# Side-chain changes in an antibody Fv against a MarR family regulator

The target is a MarR family transcriptional regulator from Pseudomonadota, or possibly one domain of it.

Target sequence: MPNEKRDLSDETVTAWARLVRISQAVLSKVEADLKAADLPPLSWYDALLELERARPDGLRPYQLQERMLLAQYNMSRLTDRLAKAGYIEREDCSDDGRGQILKIDSAGRGLLQRMWPVYRKAIAAHFAEKLDTDETAALSRMLIKLR

Starting Fv: VH: EVQLQQSGPELVKPGASVKMSCKASGYNFTFIRTHWVKQKPGQGLEWIGYIIAFDDGTKYNEKFKGKATLTSDKSSSTAYMELSSLTSEDSAVYYCARGNPFDYWGQGTLVTVSA VL: DIVMTQSPATLSVTPGDRVSLSCRASQSVDDFLHWYRQKSHESPRLLIKYATKLESGIPSRFSGSGSGSDFTLSINSVEPEDVGVYYCQNSLGGRFTFGSGTKLEIK

Predicted complex (target, then binder):
């Protein structure tokens, strides 16, 4: 067997490809369900939920980015859009004079409540209902090894 | 069907207060902003503020701070606006509206301040 | 404060005309700009949201264009029922300012 430590098995390559393709496909279906309900993108829900959890103190943009489910390459654009839509407030940080503290507005908290029923149904239809309880638990255990 | 039903016309004296109502039906009032808008006779629209019943959060146009007070009652799906220290400048039709942008409007409440 | 300037103040037209109503913001509002029509003795009605999106139930003869600080509402063939006052509104930052309105009249 020539140097098998350097080669990836067919099973490994298949599992990797499925992880990438299926995660993207499921997220795309969730986004489509939100759009069909005339609701904002999932990234708005993700950001607002983390800011809700950080009440009343709020978060700096880098803290928000670290906590979010969805990766964001342009936090500035996301937070700017949320503020312009009236769902968050931005406060200057007096400690270092450079940063901002992001806080959820009451309107943003209302938006979370409106989005959740649609998002929950999408998670059920495109993810949770595809797996039984044992499979869900096993998947969770396997994914945590990849962190 | 989404509806916003406002209270009837008010004839009031200068210096008094008036409280008007906006009853919502056909949607989840608790989580959607209710706005108030002033329109003086023959004039344009002026945003007063909003309330969201979920946590009683309010936002006011600075011009109306101290003049208008917004409250709500979740159990009756009703928003309220109280105008204080009335003058003739407060004579107007007052609308409630929901959302962002304002996709549904009440029929308006006429307030006449008369000496 | 963001000032919304509408022009013209009054526009008299013949049914079938194409018309354009102007709305200018004193600073950029991106696409947080909405259009309403108020018929005589009625509440305002939403026509266009976010500069260009037609509200459900509004006839396709209505359209919106622009972004930033210059916006246009167009009616490609005016009908007698379109008489009323048209208002633009910015919603930037969860605060709201209406323009002064354009009155549309027939003949």
């Amino acid at each position: 067997m020539p140097n098998e430590k350097r080669d990836l098995s067919d099973e490994t390559v298949t599992a990797w490809a499925r992880l990438v393709r299926i995660s993207q496909a499921v997220l795309s279906k969730v986004e489509a369900d939100l759009k069909a309900a005339d609701l904002p993108p999932l990234s708005w829900y993700d950001a607002l939920l983390e800011l809700e959890r950080a009440r009343p103190d709020g978060l700096r943009p880098y803290q928000l980015q670290e906590r979010m489910l969805l990766a964001q390459y342009n936090m500035s654009r996301l937070t700017d859009r949320l503020a312009k839509a009236g769902y968050i407030e931005r406060e200057d940080c007096s400690d270092d004079g450079r940063g901002q503290i992001l806080k959820i507005d009451s309107a943003g908290r209302g938006l979370l409540q409106r989005m959740w029923p649609v998002y929950r149904k999408a998670i059920a239809a495109h993810f949770a209902e595809k797996l039984d309880t044992d499979e869900t638990a096993a998947l969770s255990r396997m994914l945590i090894k990849l962190r | 069907e989404v509806q916003l039903q406002q209270s009837g016309p008010e004839l009031v004296k200068p210096g008094a207060s008036v409280k008007m109502s906006c009853k919502a039906s056909g949607y989840n009032f608790t989580f959607i902003r209710t706005h108030w808008v002033k329109q003086k006779p023959g004039q344009g629209l002026e945003w007063i503020g909003y309330i969201i019943a979920f946590d009683d959060g309010t936002k006011y146009n600075e011009k109306f701070k101290g003049k208008a007070t917004l409250t709500s009652d979740k159990s009756s799906s009703t928003a309220y606006m109280e105008l204080s220290s009335l003058t003739s400048e407060d004579s107007a039709v007052y609308y409630c509206a929901r959302g962002n942008p304002f996709d549904y409007w009440g029929q308006g409440t006429l307030v006449t301040v008369s000496a | 404060d963001i000032v919304m300037t509408q022009s013209p103040a009054t526009l008299s037209v013949t049914p079938g005309d194409r018309v354009s109503l102007s709305c200018r913001a004193s600073q950029s509002v991106d696409d947080f700009l909405h259009w309403y029509r108020q018929k005589s003795h009625e509440s305002p009605r939403l026509l266009i949201k976010y500069a260009t999106k037609l509200e459900s139930g509004i006839p396709s003869r209505f359209s919106g264009s622009g972004s930033g600080s210059d916006f246009t509402l167009s009616i490609n063939s005016v009908e007698p029922e379109d008489v009323g006052v048209y208002y633009c509104q910015n919603s930037l930052g969860g605060r709201f300012t209406f323009g002064s309105g354009t009155k549309l009249e027939i003949k």

The site centres on two helical stretches of the target, Asp80 to Ala85 and Ser106 to Arg114, with Asp38, Gly86, Glu89 and Asp105 nearby. VL faces the first stretch and VH the second. Binder residues carry a VH or VL label, and all others belong to the target. Numbering is sequential along each chain and follows no antibody scheme.

All structures and binding effects here are computed and would need experimental confirmation. Each variant alters the working design, the best found up to that point.

## The CDR-H1 and CDR-L1 loops

VH F31Y adds a hydroxyl to a residue that rests against Gln113 and makes a backbone hydrogen bond to Arg114. With this change, the modelled complex seems more tightly bound, and the variant becomes the working design. The tyrosine lies against Gly110, Gln113 and Arg114, although this model lacks the hydrogen bond. VH Ile52 also gains contact with Ala107, and VH Asp55 packs against Ser106. Broader coverage of the helix probably explains the gain.

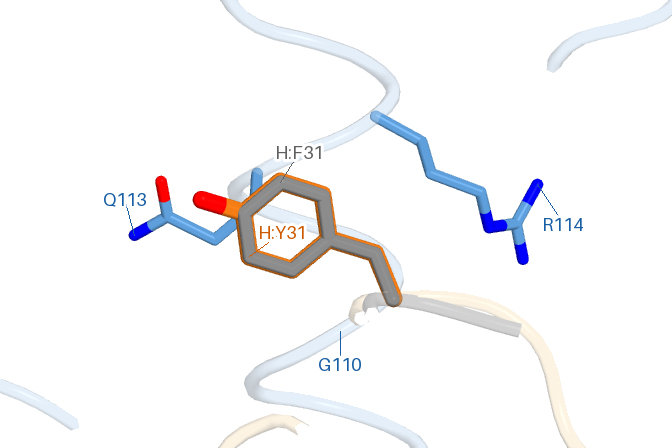
VH F31Y, with the old side chain in gray, the new one in orange, and target Gly110, Gln113 and Arg114 in blue. These views use one predicted model apiece and draw its polar contacts as dashes; the description keeps to bonds found in a majority of the models.

VH Y31N replaces that ring, which spans Gly110, Gln113 and Arg114, with a short amide. It yields a binder predicted to grip the target far less firmly, so VH Tyr31 stays. The variant cannot be placed reliably on the target, but asparagine plausibly offers too little surface to cover this stretch.

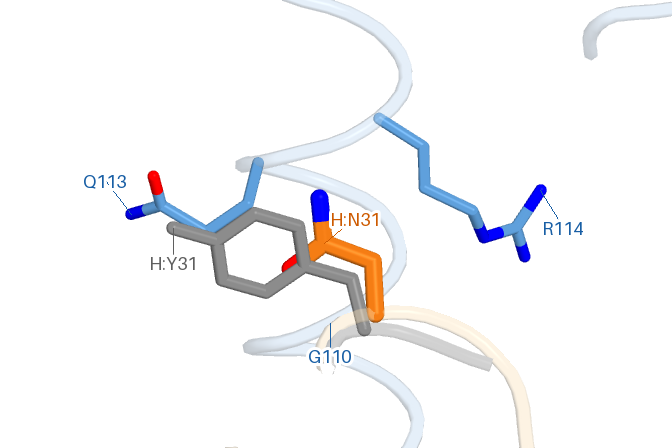
VH Y31N overlaid on the earlier pose, with target Gly110, Gln113 and Arg114.

VL D31I exchanges an aspartate that pairs with Arg81 for a hydrophobic side chain. Grafting it onto the working design leaves the predicted grip about the same, and it is not kept. Isoleucine finds no stable partner, and VL Phe32 loses contact with Arg81. However, VL Asp30 no longer sits near the like-charged Asp80, a relief that may offset these losses.

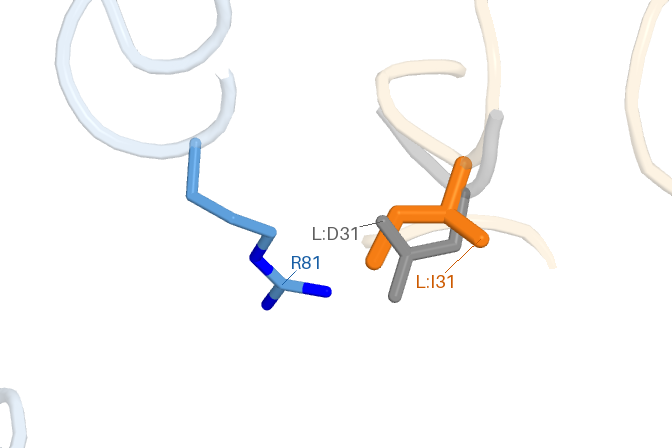
VL D31I beside target Arg81.

## CDR-L3 and the surface around Lys84

VL G93Y places a ring on a glycine whose backbone hydrogen-bonds to that of Lys84. Incorporating it is predicted to boost affinity, and it joins the working design. The tyrosine preserves the bond and settles against Ala83 and Lys84, apparently adding buried surface without disturbing the main chain.

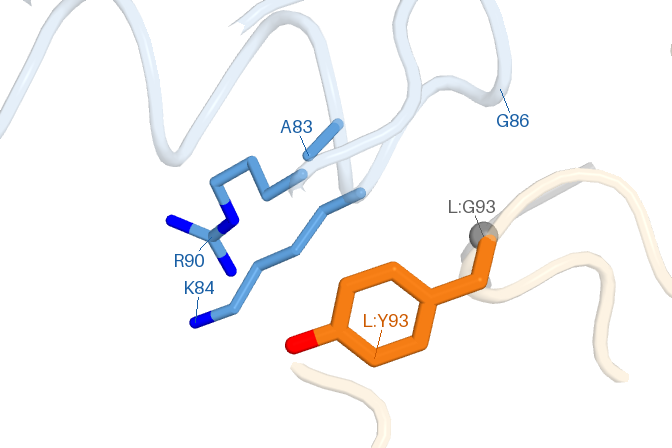
VL G93Y with target Ala83, Lys84, Gly86 and Arg90.

VL S91W enlarges a serine that only grazes Lys84. With tryptophan, the modelled complex seems more loosely bound. The indole merely brushes Lys84 and Ala85. Elsewhere, VH Lys59 gains a salt bridge to Asp105, while VH Tyr31 loses contact with Gly110. The bulk may shift the Fv without adding useful packing.

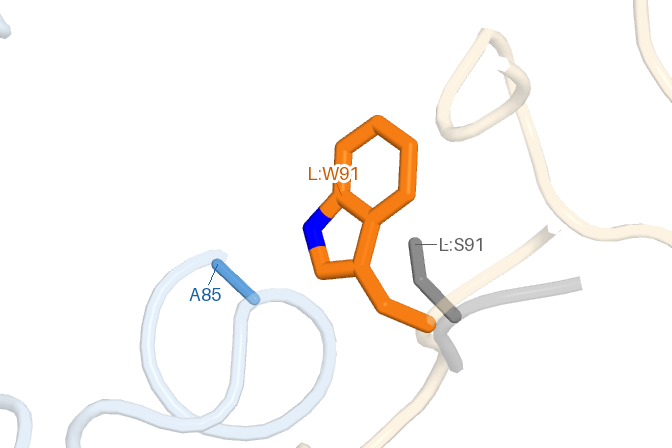
VL S91W beside target Ala85.

VL S91Y puts a different aromatic residue in place of the same serine at the edge of Lys84. The resulting binder is predicted to hold the target far less firmly. Tyrosine does pack against Ala85, so the contacts do not explain the loss.

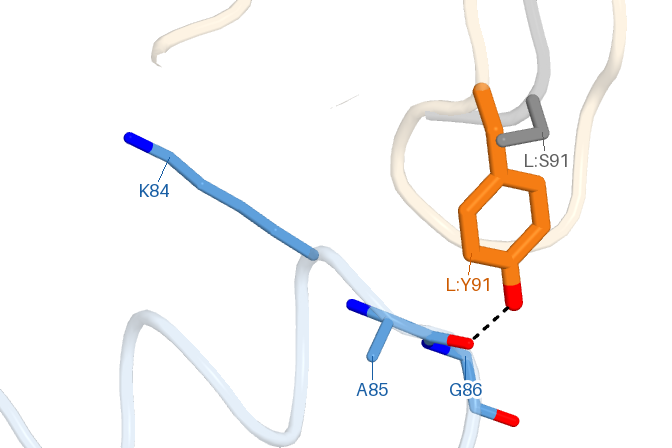
VL S91Y with target Lys84, Ala85 and Gly86.

VL S91N swaps the serine, with its light touch on Lys84, for a modestly larger polar residue. Grafting it onto the working design loosens the predicted grip. Asparagine also only skims Lys84. All three replacements are larger than serine, which suggests that space is limited, and VL Ser91 is retained.

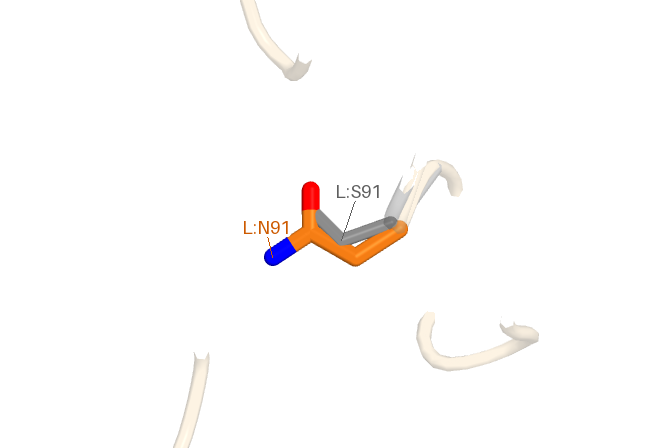
VL S91N, with no target residue near enough to be drawn.

## Charged and aliphatic contacts across both chains

VH K59A truncates a lysine that forms a salt bridge with Glu89. Incorporating it is expected to reduce affinity sharply, and the lysine stays. No dependable binding geometry emerges. A likely cause is the loss of a long, positive side chain facing the acidic Glu89 and Asp105.

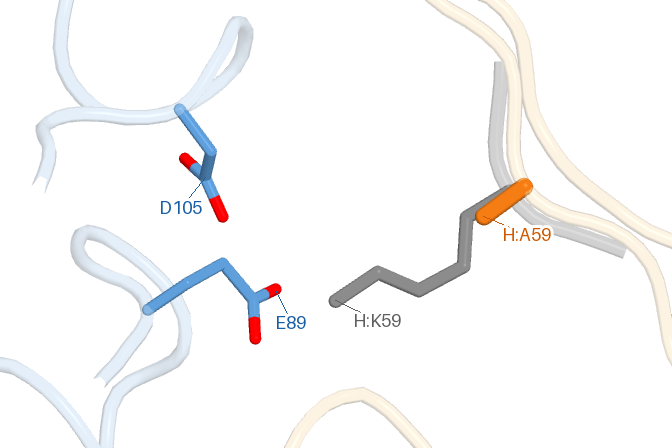
VH K59A overlaid on the earlier pose, with target Glu89 and Asp105.

VL D31P substitutes proline for the aspartate paired with Arg81. With this change, the computed complex seems more loosely bound, and the variant is set aside. Proline makes no lasting target contact, and VL Phe32 parts from Arg81. The salt bridges from VL Asp30 to Lys84 and from VL Lys49 to Asp38 disappear, although VH Lys59 gains one with Asp105. Because isoleucine is tolerated here, proline's backbone constraint is a likelier cause than the missing charge.

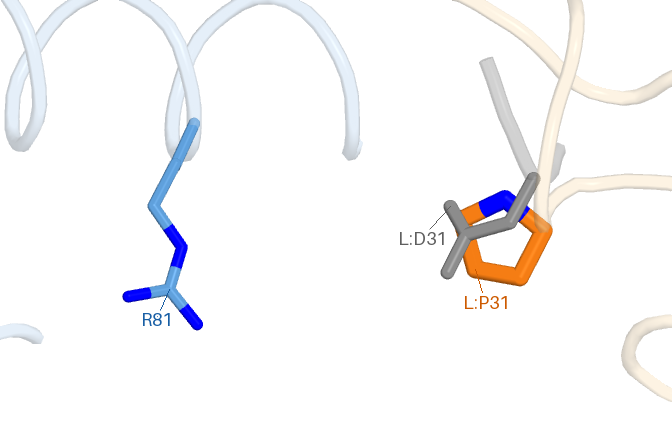
VL D31P beside target Arg81.

VL L92Q puts an amide where leucine leans on Lys84. It yields a binder with a far weaker predicted grip, so the leucine remains. The bound arrangement is too uncertain to assign contacts. Lysine has a long hydrocarbon stem, which leucine probably covers better than glutamine can.

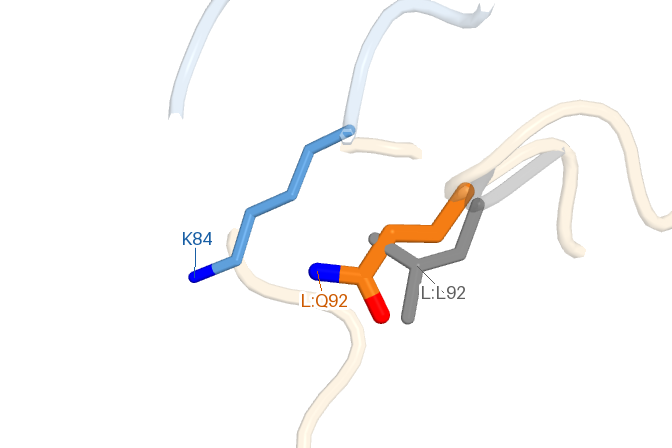
VL L92Q overlaid on the earlier pose, with target Lys84.

## The CDR-H2 and CDR-L3 loops

VH F54W enlarges the ring lying against Arg109 and Gln113. Grafted onto the working design, it greatly loosens the predicted grip and is dropped. Tryptophan touches the same residues, but VH Tyr31 loses Gly110. The indole may disturb the fit of two rings that share Gln113.

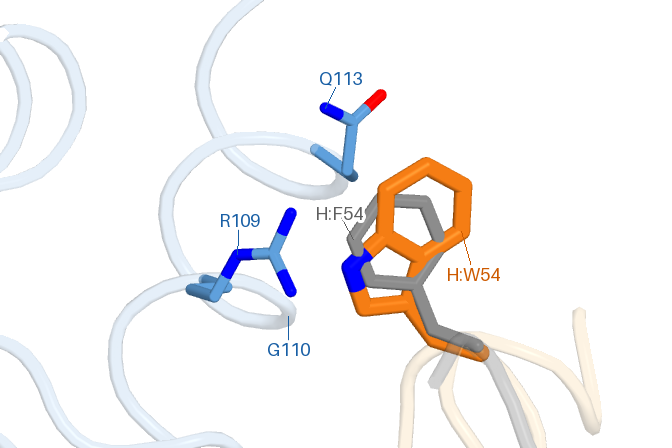
VH F54W with target Arg109, Gly110 and Gln113.

VH I52H introduces a polar ring where isoleucine sits against Ser106 and Ala107. Incorporating it is predicted to reduce affinity substantially, and it is not kept. Histidine trades that packing for a hydrogen bond to the Ser106 backbone, while VH Tyr31 loses Gly110 and VH Lys59 loses its bridge to Glu89. The ring seems to be accommodated at the expense of surrounding contacts.

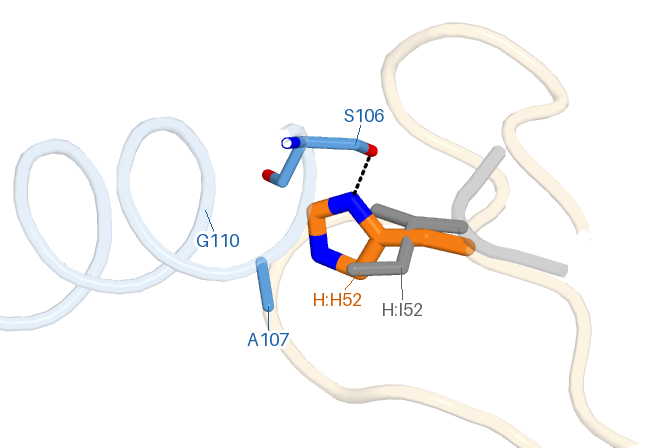
VH I52H with target Ser106, Ala107 and Gly110.

VL G94L adds a side chain to a glycine that skims Lys84, Ala85 and Gly86. With leucine, the modelled complex seems much more loosely bound, so glycine stays. Leucine meets Gly86, but VL Asp30 now lies near the like-charged Asp80. VH Tyr31 stops packing against Arg114, VH Phe54 leaves Gln113, and VH Asp55 loses its salt bridge to Arg109. Such distant losses suggest that the added bulk displaces the whole Fv.

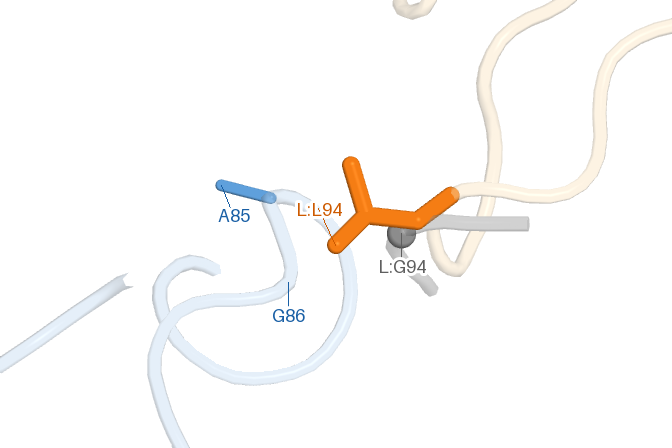
VL G94L with target Ala85 and Gly86.

VH I52V trims one carbon from the isoleucine touching Ser106 and Ala107. It yields a binder predicted to grip more firmly, which becomes the working design. Valine keeps the same partners, so the contacts alone do not explain the gain. A compact nonpolar group may fit this close approach more easily than isoleucine or histidine.

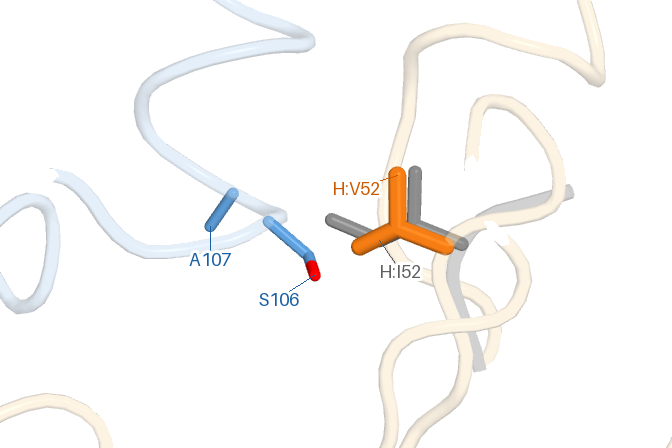
VH I52V with target Ser106 and Ala107.

## The VL partners of Lys84

VL D30Q removes the charge from a residue that forms a salt bridge with Lys84. Grafting it onto the working design markedly loosens the predicted grip, and aspartate is retained. Glutamine lies against Lys84 without an ion pair, and VH Tyr31 loses the backbone hydrogen bond to Arg114 that it makes in the working design. The charge pairing appears to matter more than simple contact.

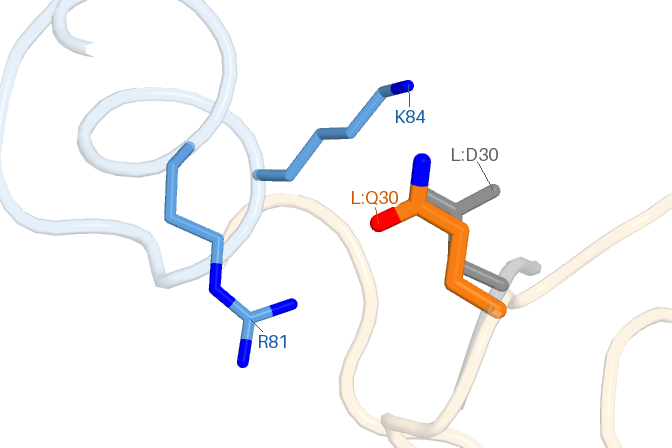
VL D30Q with target Arg81 and Lys84.

VL Y93Q replaces the tyrosine that covers Ala83 and Lys84 and bonds to the Lys84 backbone. Incorporating it is expected to reduce affinity, so tyrosine stays. Glutamine keeps the main-chain bond but loses the packing. As glycine also makes that bond, the advantage of tyrosine probably comes from its ring.

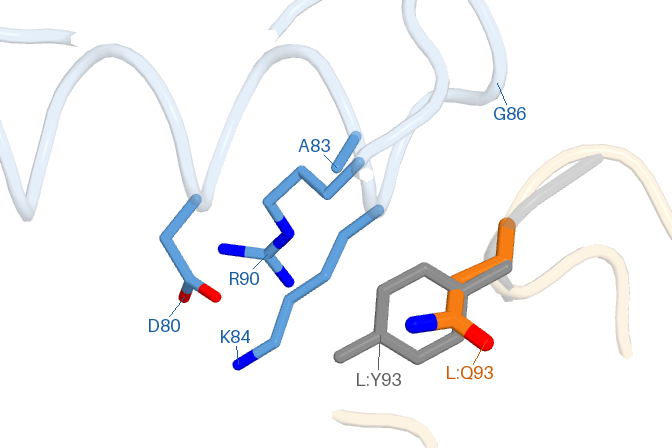
VL Y93Q with target Asp80, Ala83, Lys84, Gly86 and Arg90.

## The interface as a whole

The best design is VH F31Y + VH I52V + VL G93Y. It is predicted to bind far more tightly than the starting Fv, and its interface is modelled with confidence.

Final Fv: VH: EVQLQQSGPELVKPGASVKMSCKASGYNFTYIRTHWVKQKPGQGLEWIGYIVAFDDGTKYNEKFKGKATLTSDKSSSTAYMELSSLTSEDSAVYYCARGNPFDYWGQGTLVTVSA VL: DIVMTQSPATLSVTPGDRVSLSCRASQSVDDFLHWYRQKSHESPRLLIKYATKLESGIPSRFSGSGSGSDFTLSINSVEPEDVGVYYCQNSLYGRFTFGSGTKLEIK

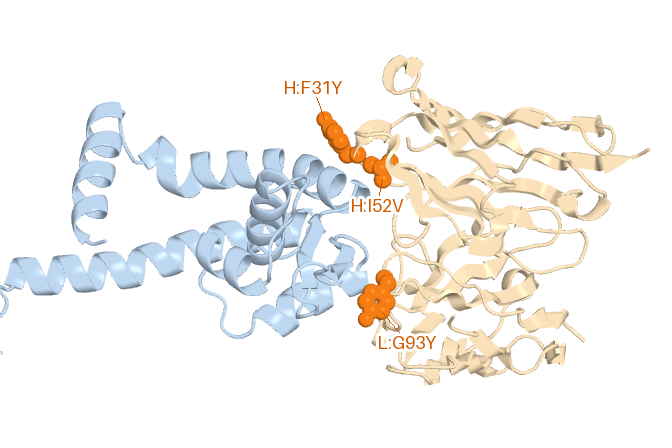
The final complex, with the target in pale blue, the binder in pale orange, and side chains that differ from the start as orange spheres.

Along the helix from Ser106 to Arg114, the predictions favor tyrosine at VH 31, phenylalanine over tryptophan at VH 54, and a compact nonpolar valine at VH 52. Around Lys84, they favor an acid at VL 30, an aliphatic side chain at VL 92 and an aromatic ring at VL 93. They also favor a positive charge at VH 59, opposite Glu89. The salt bridges from VH Asp55 to Arg109 and from VL Lys49 to Asp38 are present in the final model, but no variant tests them directly.

The predictions disfavor added bulk at VL 91 and VL 94, polar replacements for the packing residues, and proline at VL 31, where isoleucine is tolerated. Overall, they reward added packing when it leaves both chains seated and the charge pairs at Lys84 and Glu89 intact.